Substitutions in a nanobody against a bacteriophage protein

The target was a bacteriophage protein: MSCDKKRLAFVYLFEYKYMQSDEKPLFWVGSSKKDLCALPAEVRQFFGHALDVAQRGSHHQAAKVLRSFGGAGVLEIVEDDAAGTYRAVYTVRYREAVFVLHCFQKKSKCGIATPSEEMDIVRSRLKVVEILAKELRSGKTYH

The starting nanobody, numbered sequentially like the target, was: QVQLQESGGGLVQAGGSLRLSCAASGNISDFLIMGWYRQAPGKEREFVAAILFLGGTLYADSVKGRFTISRDNAKNTVYLQMNSLKPEDTAVYYCASNLDTYWGQGTQVTVSS

Predicted complex (target, then binder):
Amino acid sequence: MSCDKKRLAFVYLFEYKYMQSDEKPLFWVGSSKKDLCALPAEVRQFFGHALDVAQRGSHHQAAKVLRSFGGAGVLEIVEDDAAGTYRAVYTVRYREAVFVLHCFQKKSKCGIATPSEEMDIVRSRLKVVEILAKELRSGKTYH
Amino acid sequence: QVQLQESGGGLVQAGGSLRLSCAASGNISDFLIMGWYRQAPGKEREFVAAILFLGGTLYADSVKGRFTISRDNAKNTVYLQMNSLKPEDTAVYYCASNLDTYWGQGTQVTVSS
Repeated sequence: MSCDKKRLAFVYLFEYKYMQSDEKPLFWVGSSKKDLCALPAEVRQFFGHALDVAQRGSHHQAAKVLRSFGGAGVLEIVEDDAAGTYRAVYTVRYREAVFVLHCFQKKSKCGIATPSEEMDIVRSRLKVVEILAKELRSGKTYH
Repeated sequence: QVQLQESGGGLVQAGGSLRLSCAASGNISDFLIMGWYRQAPGKEREFVAAILFLGGTLYADSVKGRFTISRDNAKNTVYLQMNSLKPEDTAVYYCASNLDTYWGQGTQVTVSS
């Protein structure tokens, strides 16, 4: 319909950045960046490396596919330290970006609803990612 | 850095309509995903609707067909048109940016029977 300057600037910035790099950009969904930044330094470094590998089109050897997400290319990486077990969940199936869906500390087995609650967050954020990726792809219809 | 200001809450009879507004300020990158959540007394905050910068939308099943989210990118404002309101829609409604990253203060919506 109308091509206002804000819409065109948005499409151009995403298209330009994506086309000028061999690496996918990172997109931090919801609080995922804040949550990762709150983790211990060595865990942050480990997850940062795994995300960098994903941005280059590979996957970290320790990353596992989360099958419950229908083969959407949703990966989980796990790191332990003295304070506990930490997880990061991200996507690799979209050409537009690596989407970081969720970062959290796995509570002990005595947590009542912790695994289900964390996966519900991932599931809901993935729904938004599906729409966002479509919008980013639509901005490249000239190709 | 994102500031969100909600308006439009209030008391309305069941079957009625209400329109919420959320004025946002900040960089364009902070507005890629905008949305509404709500929290009823004694319940957890729940997702209502989201709208992306180019107009893609997502709705909770409980509000599909009754609520419409829209945005005016020139004014950096997001709207929630709520029709066919029910008492169970009574809650504090929160505007949010990038899902749950930045929050407004909330606006009370009360639907009387």

All structures and effects on binding described here were computed rather than measured.

The first mutant combined leucine 54 to isoleucine in CDR2 with threonine 101 to isoleucine in CDR3, and ranked far worse than the starting design, the initial baseline. Leu54 had rested against the target's Arg7, Phe10 and Glu135, while Thr101 hydrogen-bonded to the target backbone at Gly30. Isoleucine has no hydroxyl for such a bond, but the mutant could not be placed reliably, leaving the cause uncertain.

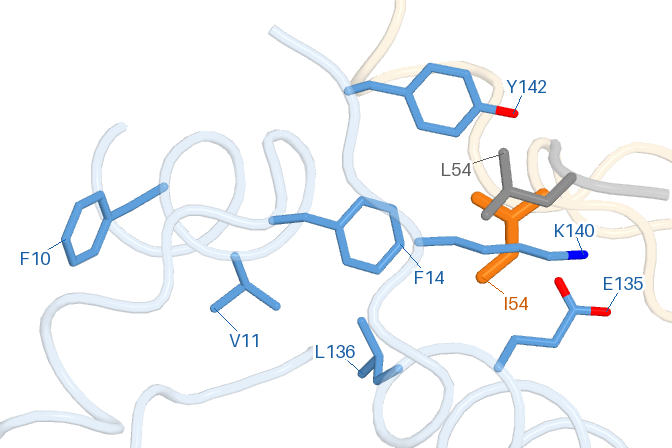
Leucine 54 to isoleucine, with the old side chain gray, the new one orange, and target residues including Phe10 and Glu135 blue. Throughout, dashed lines are the polar contacts of just the one model drawn; the text counts only contacts that most of the models share.

Changing phenylalanine 53 to threonine and leucine 58 to valine, both in CDR2, gave a poorer predicted binder. Phe53 had packed against target Lys6 and Phe10, and Leu58 against target Lys127 and Ile131. No dependable pose emerged, although both smaller replacements would offer less nonpolar surface for packing.

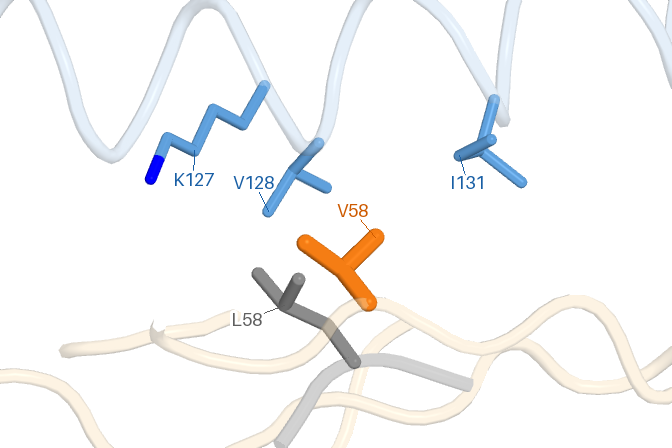
Leucine 58 to valine beside target Lys127, Val128 and Ile131.

Leucine 54 to valine with threonine 101 to glutamine was expected to reduce affinity. Valine has a shorter reach toward target Phe10, and glutamine might not reproduce the bond to target Gly30, but the modelled complex was too uncertain to confirm either effect.

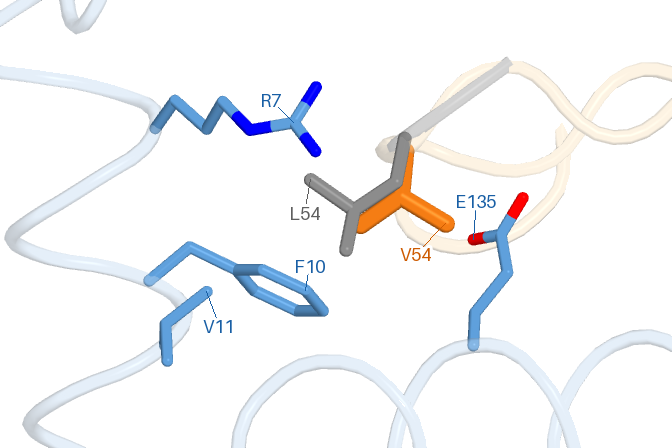
Leucine 54 to valine, overlaid on the baseline pose near target Arg7, Phe10 and Glu135.

A CDR2 mutant carrying phenylalanine 53 to proline and glycine 56 to lysine was far inferior by the score. It removed an aromatic ring and replaced a glycine whose backbone had bonded to target Glu135. Both substitutions could restrict the loop's shape, though no reliable structure was obtained.

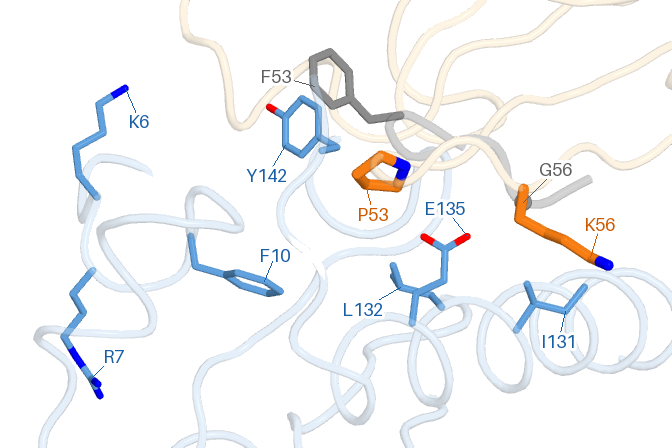
Phenylalanine 53 to proline and glycine 56 to lysine, with target Phe10, Ile131 and Glu135.

Leucine 54 to methionine, paired with aspartate 100 to arginine in CDR3, was expected to give a much weaker binder. Asp100 had formed a salt bridge with target Arg125 and a hydrogen bond to the backbone of target Ser31. The new contacts were unresolved, but reversing the charge plausibly turned attraction into repulsion.

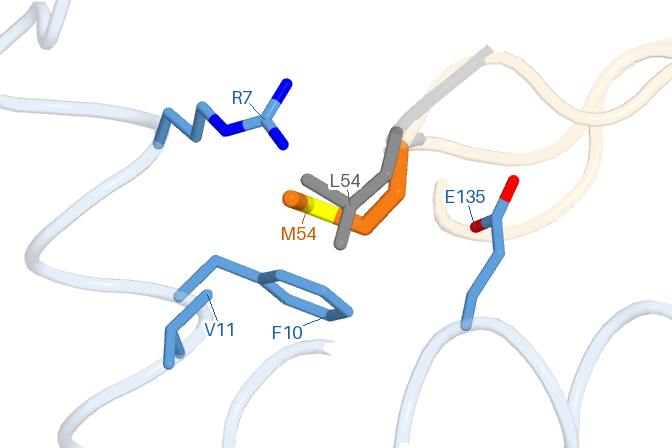
Leucine 54 to methionine, overlaid on the baseline pose near target Arg7, Phe10 and Glu135.

With phenylalanine 53 to arginine and glycine 56 to serine, the nanobody ranked about level with the baseline, which was retained. Arg53 only grazed target Glu135, whereas Ser56 kept the backbone bond to that residue and added packing and another hydrogen bond. The pose shifted, separating Leu54 from target Arg7 and Phe10, and Leu58 from target Lys127. Gains and losses may have cancelled.

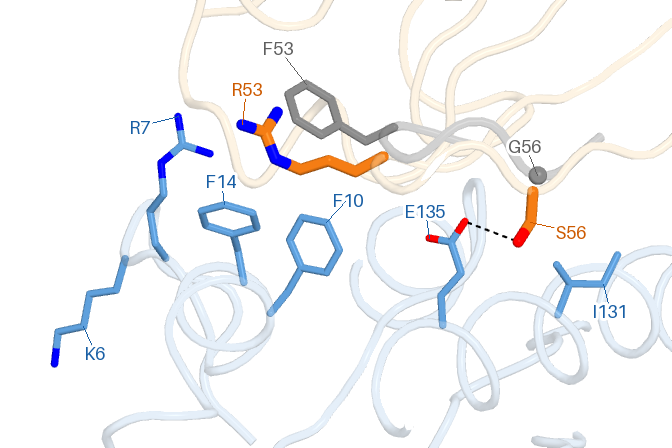
Phenylalanine 53 to arginine and glycine 56 to serine, with target Lys6, Phe10 and Glu135.

The mutant combining leucine 54 to glycine and threonine 57 to serine in CDR2 ranked far better and became the baseline. Gly54 gave up leucine's packing but kept the backbone bond to target Glu135, while Ser57, like threonine, only brushed target Ile131. The nanobody shifted, bringing Ile33 and Phe53 against target Leu132 and Phe53 against Glu135, as Leu99 lost its packing with target Arg125. A smaller, more flexible residue at 54 may have let the loop settle against the target helix, although neither substitution was tested alone.

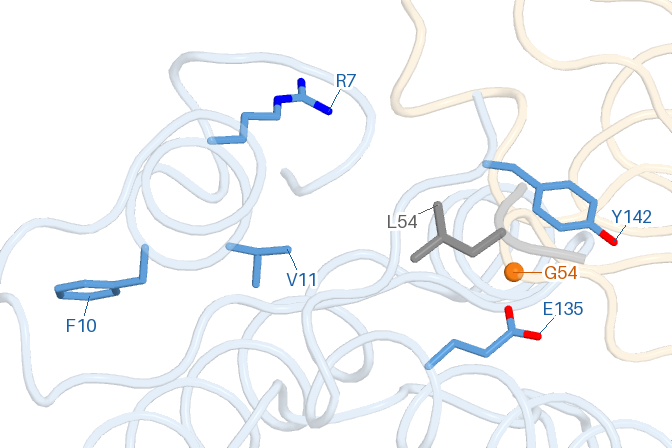
Leucine 54 to glycine near target Phe10, Glu135 and Tyr142.

Glycine 54 to threonine, together with leucine 99 to isoleucine in CDR3, was expected to reduce affinity sharply. Gly54 had bonded to target Glu135, and Leu99 had lain against target Val128. Both replacements branch close to the backbone and might crowd these contacts, but there was no trustworthy pose to examine.

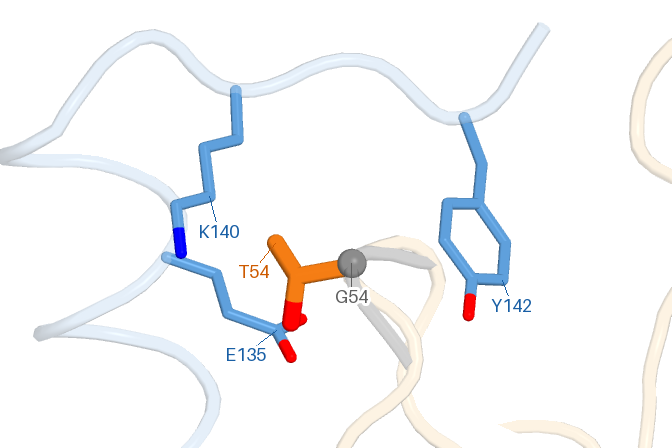
Glycine 54 to threonine, overlaid on the baseline pose near target Glu135, Lys140 and Tyr142.

The single CDR2 substitution of leucine 52 to methionine produced a better predicted binder and was carried forward. Both side chains packed against target Ile131 and Leu132, so the contacts did not explain the gain. Flexible, unbranched methionine may have fitted this hydrophobic patch more closely.

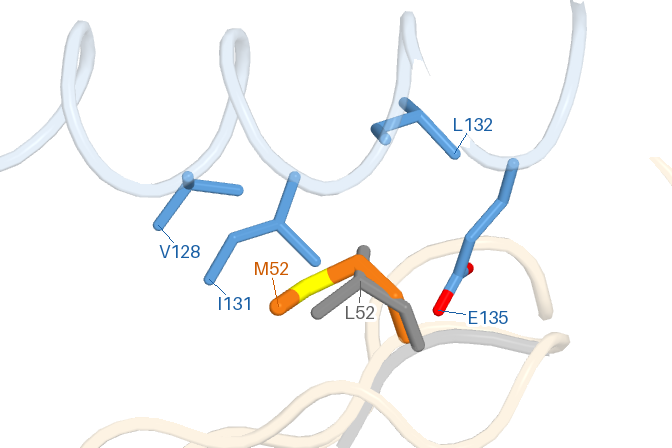
Leucine 52 to methionine beside target Ile131 and Leu132.

Glycine 56 to threonine ranked worse than this new baseline. Thr56 preserved the backbone bond to target Glu135, added another hydrogen bond to it and packed against target Ile131. Meanwhile, Met52 exchanged its contact with target Leu132 for Val128 and Glu135. The added contacts apparently did not repay the altered packing or the loss of glycine's flexibility.

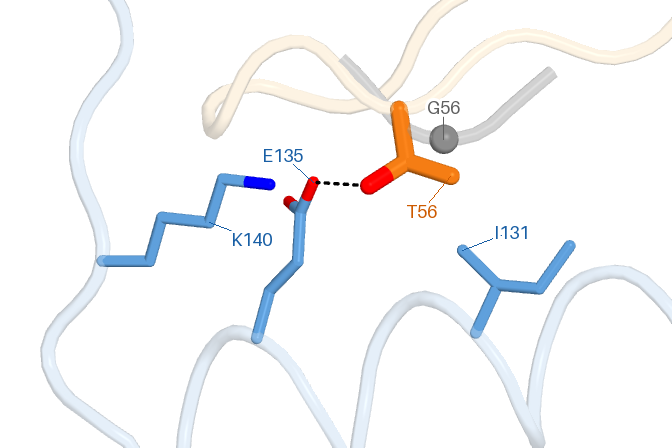
Glycine 56 to threonine near target Ile131, Glu135 and Lys140.

Substituting aspartate 100 to histidine and threonine 101 to tyrosine made a much poorer predicted binder. His100 scarcely reached target Ser31 and Arg125, where aspartate had made hydrogen bonds and a salt bridge. Tyr101 lay against target Gly30, Ser31 and Lys34 but lacked the bond to Gly30, suggesting that packing could not replace these polar interactions.

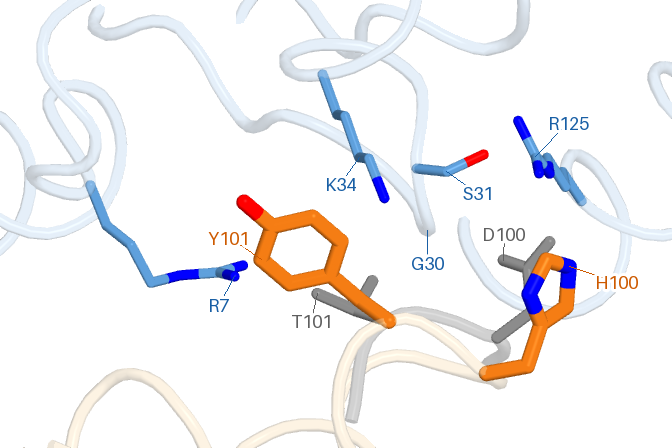
Aspartate 100 to histidine and threonine 101 to tyrosine, with target Gly30, Ser31, Lys34 and Arg125.

On its own, aspartate 100 to asparagine was far inferior by the score. Asparagine resembles aspartate in size and can still form hydrogen bonds, but is neutral. Although its placement was uncertain, the comparison pointed to the importance of a negative charge opposite target Arg125.

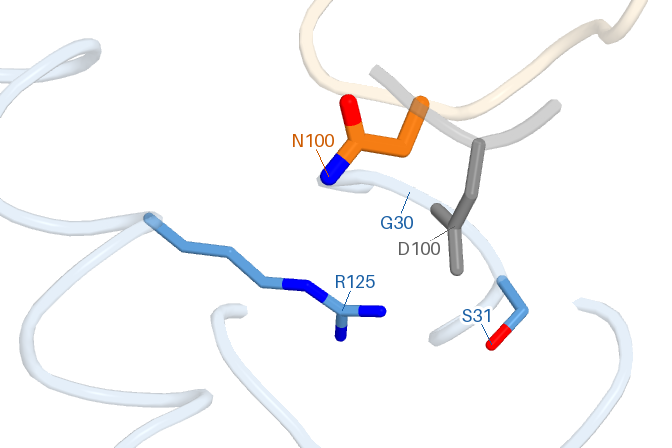
Aspartate 100 to asparagine near target Gly30, Ser31 and Arg125.

Aspartate 100 to leucine was likewise expected to reduce affinity greatly. No credible pose was found, but a hydrocarbon side chain could supply neither the salt bridge to target Arg125 nor hydrogen bonds to target Ser31.

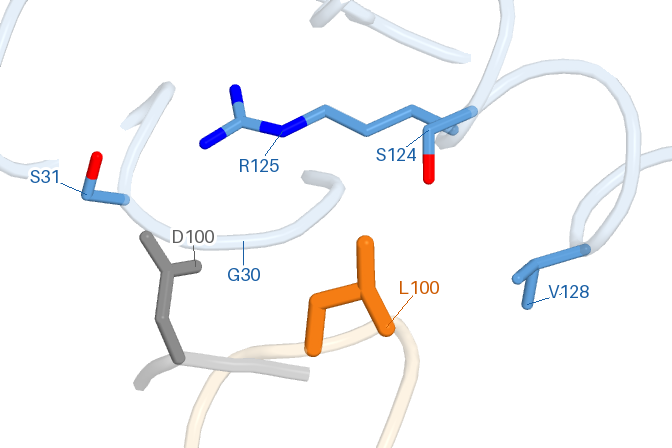
Aspartate 100 to leucine near target Ser31, Arg125 and Val128.

Serine 29 to arginine in CDR1, with glycine 55 to arginine in CDR2, was expected to enhance affinity, and both entered the baseline. Ser29 had lightly touched target Phe10, whereas Arg29 found no consistent partner. Arg55 kept glycine's backbone bond to target Glu135. These contacts did not account for the improvement, and neither arginine could be credited separately.

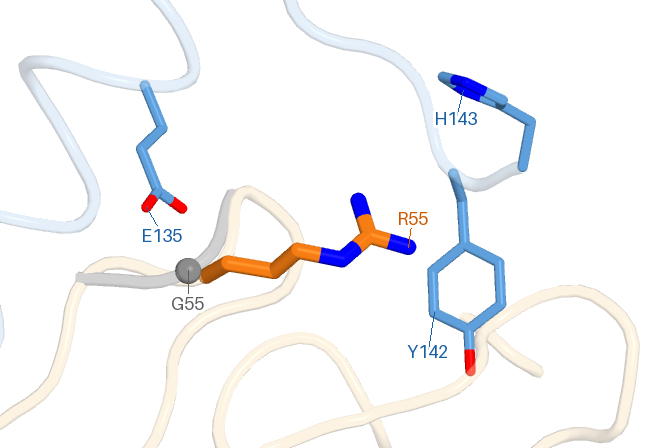
Glycine 55 to arginine near target Glu135, Tyr142 and His143.

A CDR3 mutant with asparagine 98 to serine and aspartate 100 to phenylalanine ranked far worse. Asn98 had bonded to the target backbone at Trp28 and Gly30. The complex could not be modelled with confidence, but serine may have been too short for those bonds, and phenylalanine removed the charge facing target Arg125.

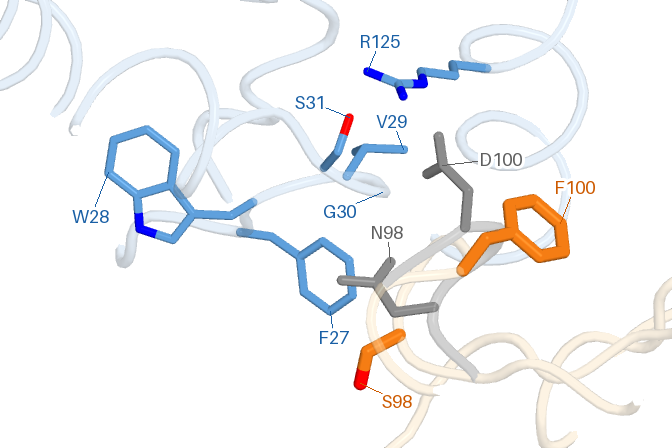
Asparagine 98 to serine and aspartate 100 to phenylalanine, overlaid on the baseline pose near target Trp28, Gly30 and Arg125.

Combining aspartate 100 to arginine with threonine 101 to lysine was expected to yield a far weaker binder. Two long, positive side chains replaced the short ones bonded to target Ser31 and Gly30. Repulsion from target Arg125 was a reasonable inference, though the geometry remained undetermined.

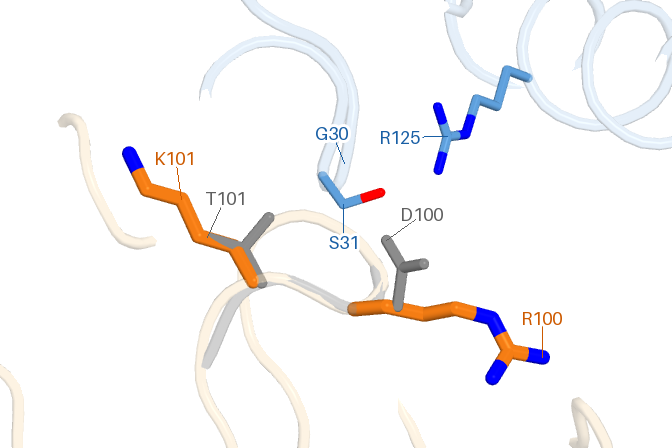
Aspartate 100 to arginine and threonine 101 to lysine, overlaid on the baseline pose near target Gly30, Ser31 and Arg125.

Glycine 56 to tyrosine ranked far worse than the baseline. No reliable pose resulted, but a bulky ring might be hard to accommodate where the loop's backbone had bonded to target Glu135.

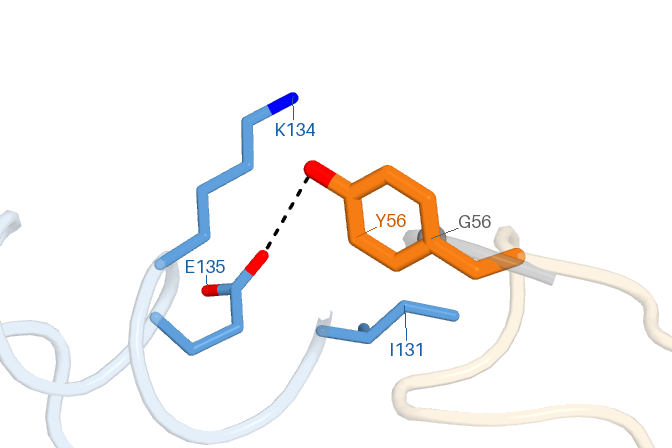
Glycine 56 to tyrosine near target Ile131, Lys134 and Glu135.

The best design therefore carried serine 29 to arginine, leucine 52 to methionine, leucine 54 to glycine, glycine 55 to arginine and threonine 57 to serine. It ranked far better than the start, and its interface was predicted with confidence.

Its sequence was: QVQLQESGGGLVQAGGSLRLSCAASGNIRDFLIMGWYRQAPGKEREFVAAIMFGRGSLYADSVKGRFTISRDNAKNTVYLQMNSLKPEDTAVYYCASNLDTYWGQGTQVTVSS

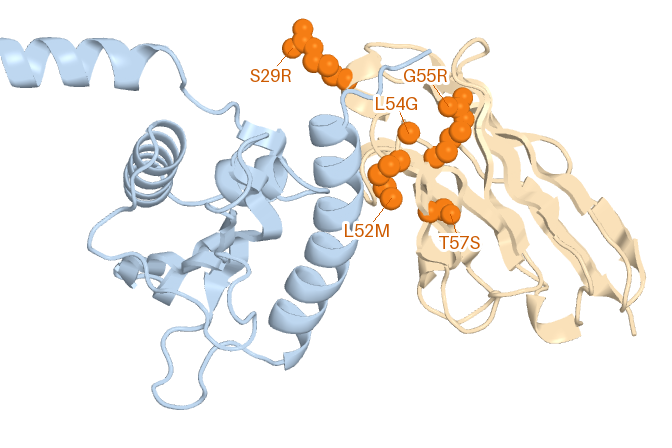
The final complex, with the target pale blue, the binder pale orange and side chains that differ from the start as orange spheres.

Overall, the predictions favored hydrophobic side chains at binder positions 33, 52, 53, 58 and 99, covering the target helix around Val128, Ile131 and Leu132, with the binder's Leu32 and Ile33 against target Phe27. In the final model, target Tyr142 was also surrounded by the binder's Ile28, Phe31, Phe53 and Asn73, and hydrogen-bonded to framework Arg71 and Asn76. Binder residues 54 to 56 engaged target Glu135 through backbone bonds. The best-ranked loop had glycine at 54 and 56 and accommodated arginine at 55, while threonine or tyrosine at 56 was disfavored.

In CDR3, the predictions favored short polar side chains, with Asn98, Asp100 and Thr101 bonding to the target backbone between Trp28 and Ser31, and Asp100 pairing with target Arg125. The clearest change to avoid was loss of that negative charge, since every mutant lacking Asp100 was a much poorer predicted binder.